The target was VacJ, with the sequence: MKLLNRSALSVKPTQAFVDWINSLEPTVGEDDLTLDDVERESTVYLIPEMDTPEALAAYVRERHLDLLETELRGWEEDSRQWPEPLDWALFEQFLIVEHSYLALDLDDEVPMEISEIDDELLLETDED

The starting minibinder was: PSRSRRRFLRVANRVVDAAKKKMKEMKRKIKNAKSKADKKKYERKLAILIKLLKQILALQAEANLPGVKGNRRAQYLLGRRAWTILPKVAAV

The two are predicted to dock like this:
């Protein structure tokens, strides 16, 4: 068992987030995504270890637009379809952040590998 | 096709195209490698890309199954899973 020098944020959707996803293709509701459907595809973000609850709150406040944009892009990469404005109020409406101070790697056999992501591939859109 | 299916197709094709482009680059780097260490590094990256390409091809096959192709919910969930592969390709 290996210790990481990171904590974790589990970012989970609210019903408002799910309602936004379902609004992208209006139906009579029989094929709508549920909160459970969206929550199963949740992302974990590794963050620096925070010394106090106040430091954690400040970090989340600082990074909330990065989190919000990442979560929105995961379901709709065309930013013209995103709700506006992107701000703290929308972040609080759409996302629940759960903090875990301790992060452990249970894999004793394979070393953790870290790679940089080419953001150009993530941000590129093909509208045509 | 539904919006959810159009999104799946768009995202999946983007993953496939990115993976194939990077695989072509890695094959060129393997041929031009100046050391055994560099060659091994590029060969490992190529193996990762091949694995990721197989994963996205499996999602495409699932998305085309009868009963799945026309299911909006299934296409959205498959589209989200296809999207989670894209940063893995981008990190290679």

All structures described here were modelled, and every effect on binding is a prediction rather than a measurement.

## Variant 1: p.Arg80Lys

Binder Arg80, in helix 3, lay against target Glu41, Gly74 and Trp75, hydrogen bonding to Thr43 and the Glu41 backbone. With p.Arg80Lys, predicted affinity increased, and this variant became the parent sequence, the basis for substitutions and comparisons until bettered. Lysine kept everything but the Thr43 bond, while binder Trp83 gained contact with target Glu77. The smaller cation may have fitted better.

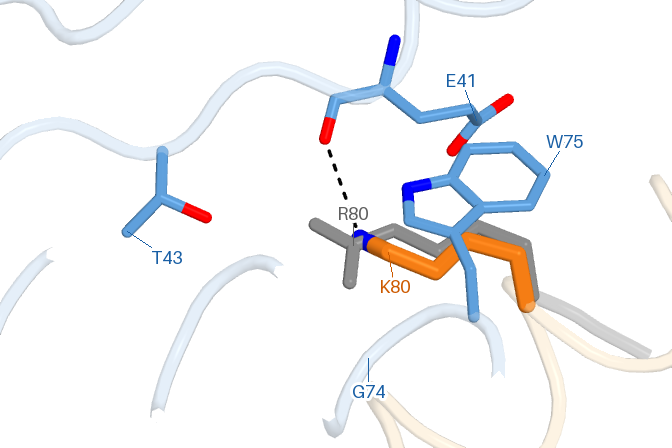
p.Arg80Lys, with the old side chain gray, the new one orange, and target Glu41, Thr43, Gly74 and Trp75 blue. Each close-up shows one of several predicted models, with close polar atoms joined by dashes; the text goes by what most predictions agree on, which may be fewer bonds.

## Variant 2: p.Arg73His

In helix 3, binder Arg73 touched target Asp31 and formed a salt bridge with Asp37. The substitution p.Arg73His was expected to hurt binding. Histidine reached target Asp31 and Leu33 but, being mostly uncharged, offered Asp37 only a hydrogen bond, probably a poor exchange.

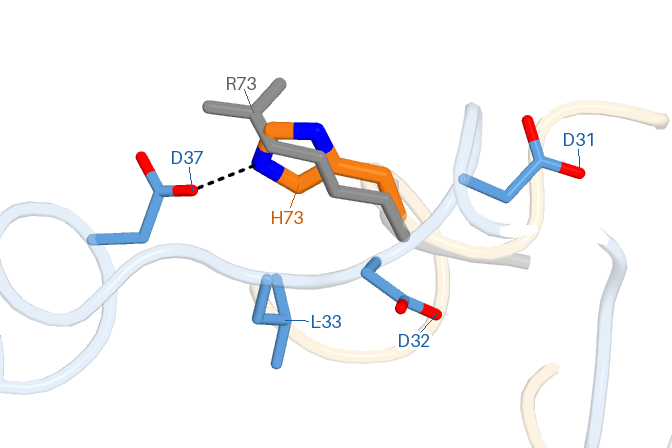
p.Arg73His beside target Asp31, Leu33 and Asp37.

## Variant 3: p.Ala91Arg

Near the end of helix 3, binder Ala91 grazed target Ser115, Glu116 and Ile117. Predicted affinity decreased with p.Ala91Arg. Arginine rested against Ser115 without forming a salt bridge, suggesting that this loop offered a long cation little.

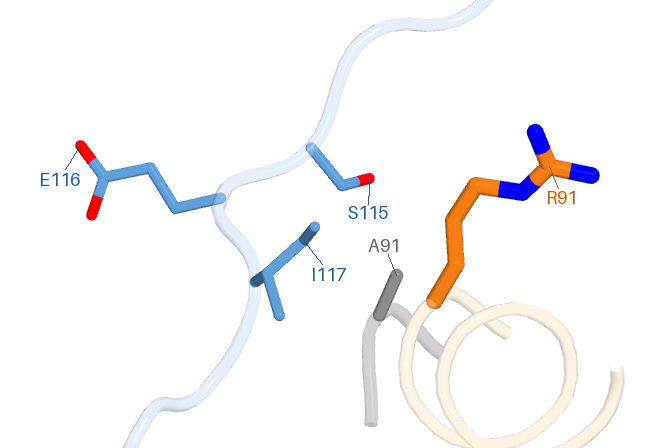
p.Ala91Arg beside target Ser115, Glu116 and Ile117.

## Variant 4: p.Lys80Met

The substitution p.Lys80Met replaced the binder lysine lying against target Glu41, Gly74 and Trp75. By the model, this variant was far less likely to bind. Methionine preserved the packing but could not donate a hydrogen bond to the Glu41 backbone, implying that the charged, bonding tip mattered.

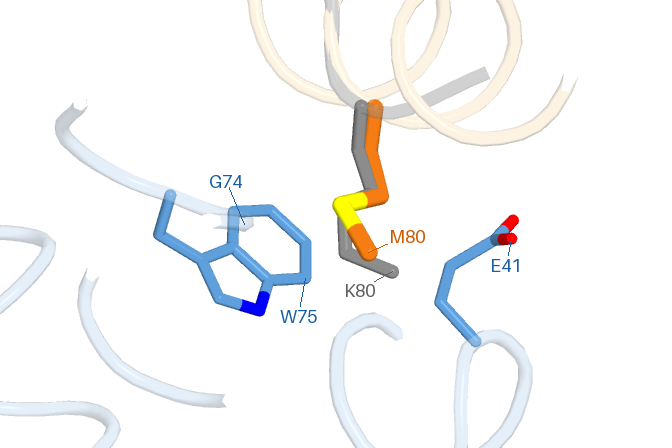
p.Lys80Met among target Glu41, Gly74 and Trp75.

## Variant 5: p.Arg7Ala and p.Arg72Met

Binder Arg7, in helix 1, paired with target Glu77, touched Trp75 and bonded to the Arg73 and Gly74 backbones. Binder Arg72, in helix 3, paired with target Asp32 and contacted Asn22, Glu25, Thr27 and Asp31. Together, p.Arg7Ala and p.Arg72Met sharply decreased predicted affinity, and the binder could not be placed reliably. Lost charge pairing was plausibly responsible, but neither substitution was isolated.

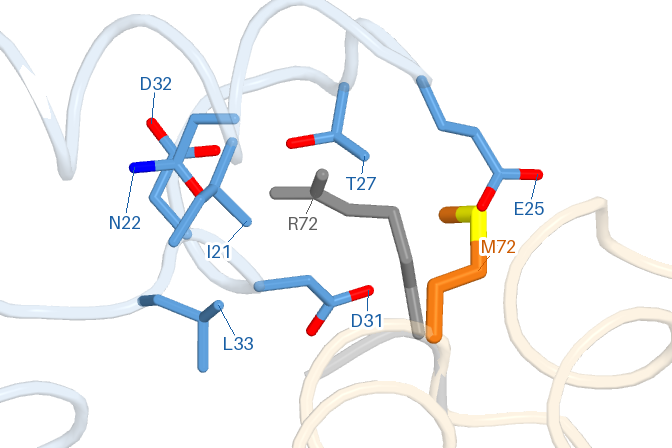
p.Arg72Met, overlaid on the parent sequence's pose, near target Asn22, Glu25, Asp31 and Asp32.

## Variant 6: p.Asn71Arg and p.Ala91Leu

Binder loop residue Asn71 skimmed target Asp31, as Ala91 did target Ser115 to Ile117. Combining p.Asn71Arg and p.Ala91Leu left predicted affinity essentially unchanged, and neither was retained. Arg71 formed a salt bridge with Asp31 and Leu91 met Ser115, but binder Arg14 and Ala18 lost contacts with target Glu124 and Leu121, respectively. Gains and losses may have cancelled.

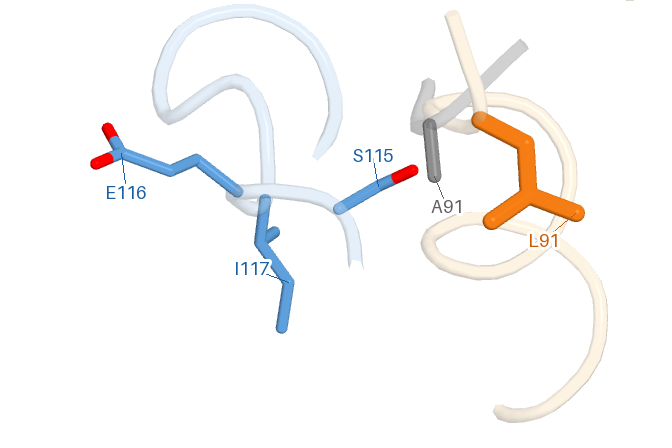
p.Ala91Leu beside target Ser115, Glu116 and Ile117.

## Variant 7: p.Trp83Arg

Binder Trp83, in helix 3, covered target Arg73, Gly74, Glu77 and Leu122. The substitution p.Trp83Arg was expected to hurt binding severely. Arginine formed salt bridges with target Glu77 and Glu124 but approached the target's positive Arg73. Repulsion and lost aromatic packing probably outweighed the new pairs.

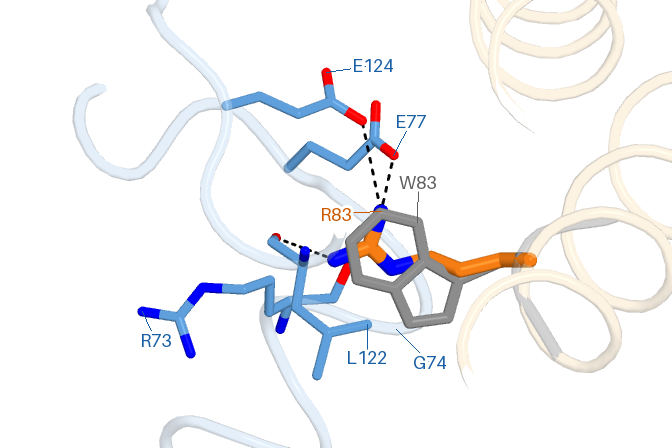
p.Trp83Arg among target Arg73, Glu77, Leu122 and Glu124.

## Variant 8: p.Trp83Gln

With p.Trp83Gln, a neutral amide replaced the same broadly packed ring. Predicted affinity decreased. Glutamine touched only target Gly74, and binder Lys80 lost its bond to target Glu41. A loss without added charge suggested that the ring itself contributed.

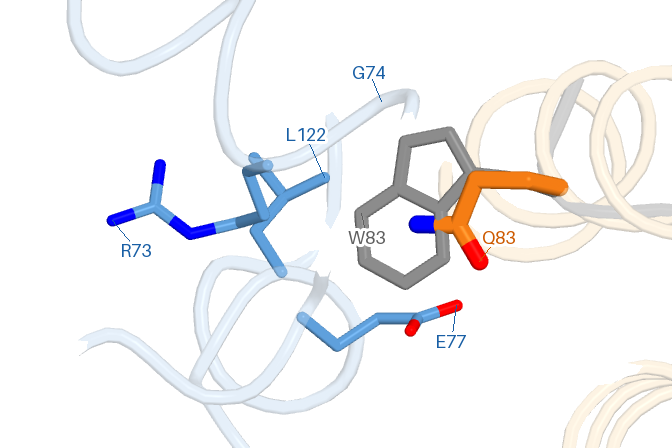
p.Trp83Gln among target Arg73, Gly74, Glu77 and Leu122.

## Variant 9: p.Tyr76Lys

Binder Tyr76, in helix 3, leaned on target Leu33. The model rated p.Tyr76Lys more likely to bind, and it joined p.Arg80Lys in the parent sequence. Lysine kept the Leu33 contact and hydrogen bonded to target Asn22, while binder Arg7 gained a bond to the target's Trp75 backbone. A flexible cation probably suited this acidic neighbourhood.

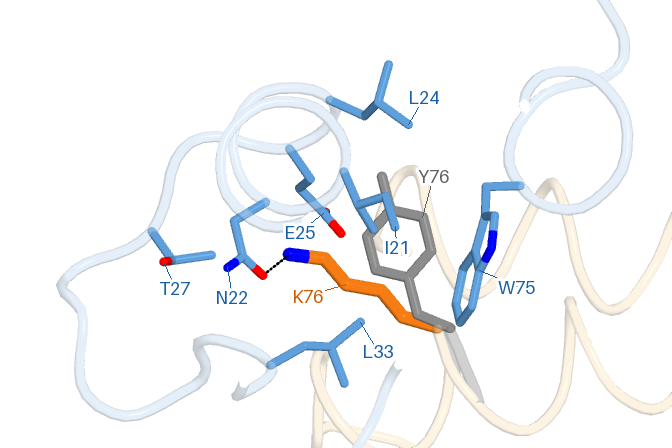
p.Tyr76Lys near target Asn22, Glu25 and Leu33.

## Variant 10: p.Arg14Lys

In helix 1, binder Arg14 made glancing contact with target Leu121 to Glu124 and Asp126. The substitution p.Arg14Lys was expected neither to help nor to hurt, and was not kept. Lysine formed a salt bridge with Glu124 and bonded to the Leu121 and Glu124 backbones, so the contacts did not explain the lack of benefit.

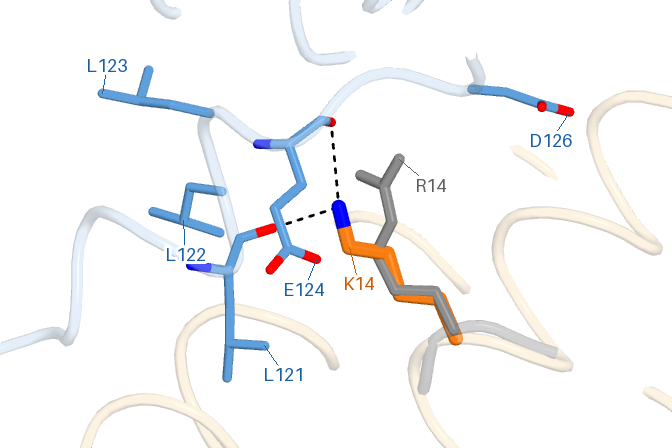
p.Arg14Lys near target Leu121, Glu124 and Asp126.

## Variant 11: p.Lys22Trp

Binder Lys22, further along helix 1, only brushed target Leu121. Predicted affinity decreased steeply with p.Lys22Trp, and no dependable bound arrangement emerged. So marginal a contact did not account for this, although added bulk or lost charge might have.

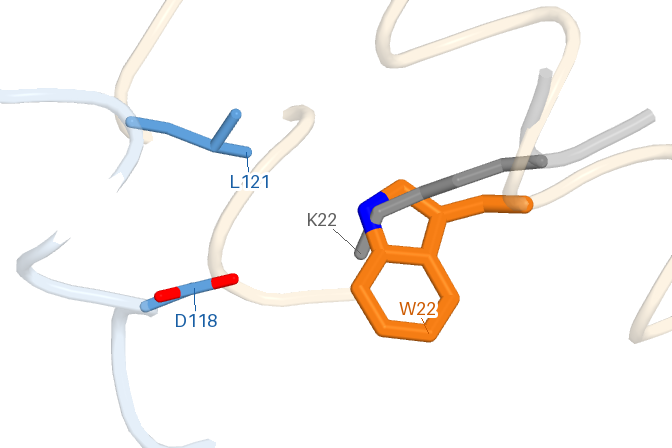
p.Lys22Trp near target Asp118 and Leu121.

## Variant 12: p.Ala91Asn

In the current parent sequence, Ala91 sat against target Ile117. By the model, p.Ala91Asn made binding less likely. Asn91 bonded through its backbone to target Ser115 but left Ile117, and binder Ala90 lost its backbone bond to target Asp118. The larger residue may have displaced the helix end.

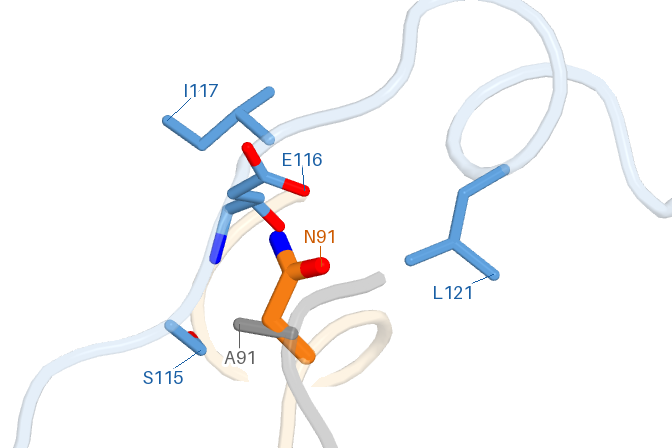
p.Ala91Asn beside target Ser115, Ile117 and Leu121.

## Variant 13: p.Ser4Tyr and p.Arg7Val

In helix 1, binder Ser4 hydrogen bonded to target Glu25, while Arg7 held target Glu77 and the backbone from Arg73 to Trp75. The pair p.Ser4Tyr and p.Arg7Val was expected to hurt binding greatly. Tyrosine contacted target Leu24 and Glu25, whereas valine made no lasting contact. Losing the arginine's network was a plausible cause, though tyrosine could have contributed.

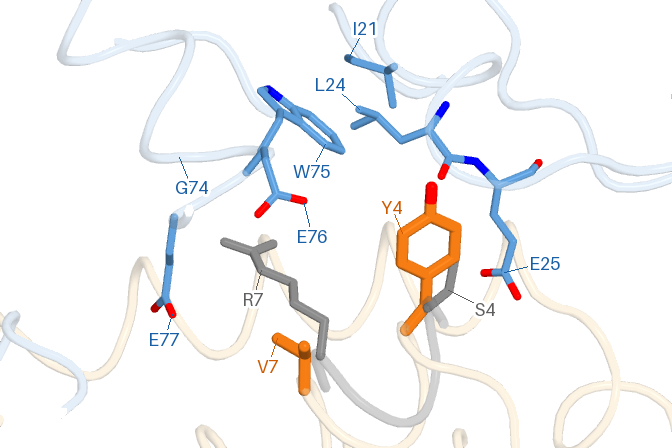
p.Ser4Tyr and p.Arg7Val near target Leu24, Glu25, Trp75 and Glu77.

## Variant 14: p.Arg3Ala and p.Arg81Met

Binder Arg3, in helix 1, touched target Leu24 and Glu25 and paired with Glu76; binder Arg81, in helix 3, paired with target Glu41. Introducing p.Arg3Ala with p.Arg81Met decreased predicted affinity. Alanine still held Glu25 and methionine scarcely reached Glu41. Both salt bridges disappeared, and either loss might have mattered.

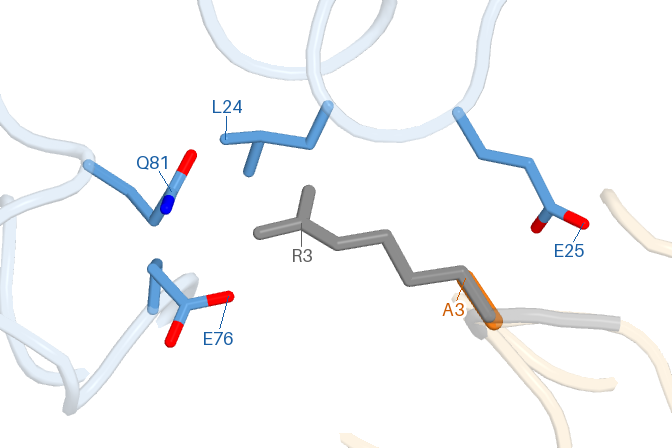
p.Arg3Ala near target Leu24, Glu25 and Glu76.

## Variant 15: p.Arg3Lys

The substitution p.Arg3Lys kept a cation where binder Arg3 met target Leu24, Glu25 and Glu76. This variant was about as likely to bind, by the model, and the parent sequence stood. Lysine lost the Glu76 salt bridge but kept the packing and bonded to the Leu24 backbone, suggesting that the bridge was replaceable.

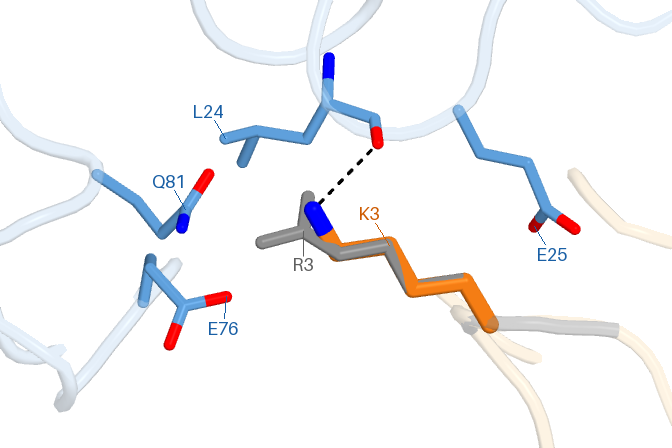
p.Arg3Lys near target Leu24, Glu25 and Glu76.

## Variant 16: p.Ser4Ala and p.Arg73Glu

Here p.Ser4Ala removed the binder hydroxyl bonded to target Glu25, and p.Arg73Glu reversed the charge facing target Asp31 and Asp37. Predicted affinity decreased greatly, with no trustworthy placement of the binder. Repulsion between acids would fit the earlier histidine result, but the serine's share remained unresolved.

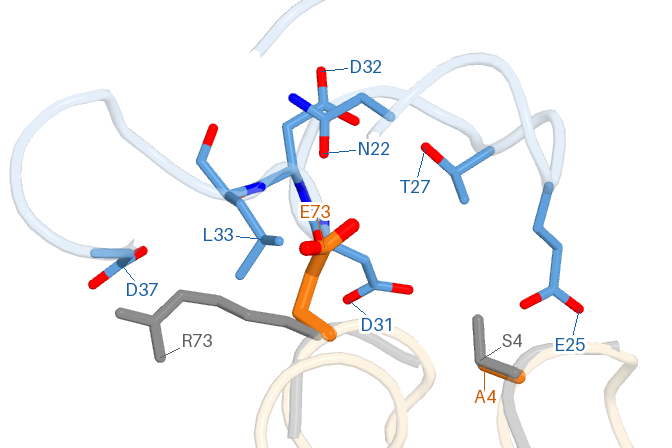
p.Arg73Glu and p.Ser4Ala, overlaid on the parent sequence's pose, near target Glu25, Asp31 and Asp37.

## Variant 17: p.Arg3Lys and p.Trp83Glu

This variant combined p.Arg3Lys, beside target Leu24, Glu25 and Glu76, with p.Trp83Glu, which removed the ring spanning target Arg73, Gly74, Glu77 and Leu122. The model made binding far less likely. Lys3 still held Glu25, but Glu83 hardly reached Gly74. Because p.Arg3Lys alone was tolerated, the glutamate was probably responsible, sacrificing packing and adding negative charge near target Glu77.

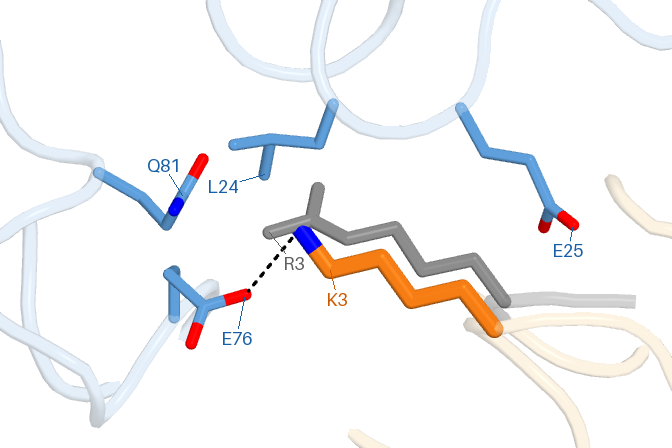
p.Arg3Lys beside target Leu24, Glu25, Glu76 and Gln81.

## Variant 18: p.Pro1Met and p.Pro87Thr

Binder Pro1, in the terminal loop, had no stable target contact, while Pro87, in helix 3, rested on target Ile117 and Leu122. Together, p.Pro1Met and p.Pro87Thr were expected to help binding, and both were kept. Met1 remained unengaged, Thr87 touched the same residues only lightly, and binder Ala90 shifted its packing from target Asp118 to Leu122. Removing a helical proline may have relieved strain, but the contacts gave no clear explanation and neither substitution was tested alone.

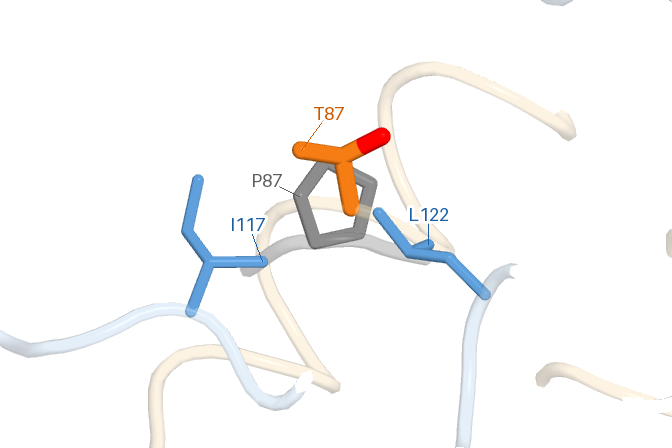
p.Pro87Thr beside target Ile117 and Leu122.

## The resulting design and the preferences of VacJ

The best design carried p.Pro1Met, p.Tyr76Lys, p.Arg80Lys and p.Pro87Thr. Its interface was modelled with confidence, and its predicted affinity was far above that of the starting minibinder.

Its sequence was: MSRSRRRFLRVANRVVDAAKKKMKEMKRKIKNAKSKADKKKYERKLAILIKLLKQILALQAEANLPGVKGNRRAQKLLGKRAWTILTKVAAV

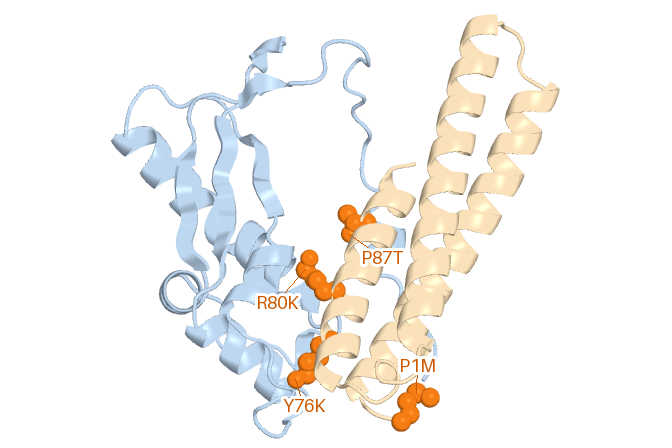
The final complex, with the target pale blue, the binder pale orange and the substituted side chains as orange spheres.

The predictions favored positive side chains facing this acidic target. In binder helix 3, these were Arg73 against target Asp37, Lys76 against Asn22, and Lys80 and Arg81 against Glu41. In helix 1, binder Arg7 and Arg10 paired with target Glu77 and Ser4 bonded to target Glu25, although their individual contributions were not isolated. Binder positions 3 and 14 accepted arginine or lysine.

The predictions also favored tryptophan at binder position 83 and compact alanine at 91, with Leu86 and Ala90 covering target Leu121 and Leu122. Replacing the prolines at 1 and 87 was supported only as a pair. The changes to avoid, by the model, were removing the charge at binder position 73 or 80, exchanging Trp83 for a polar or charged residue, and placing tryptophan at 22 or arginine or asparagine at 91. Additional salt bridges did not by themselves ensure higher predicted affinity.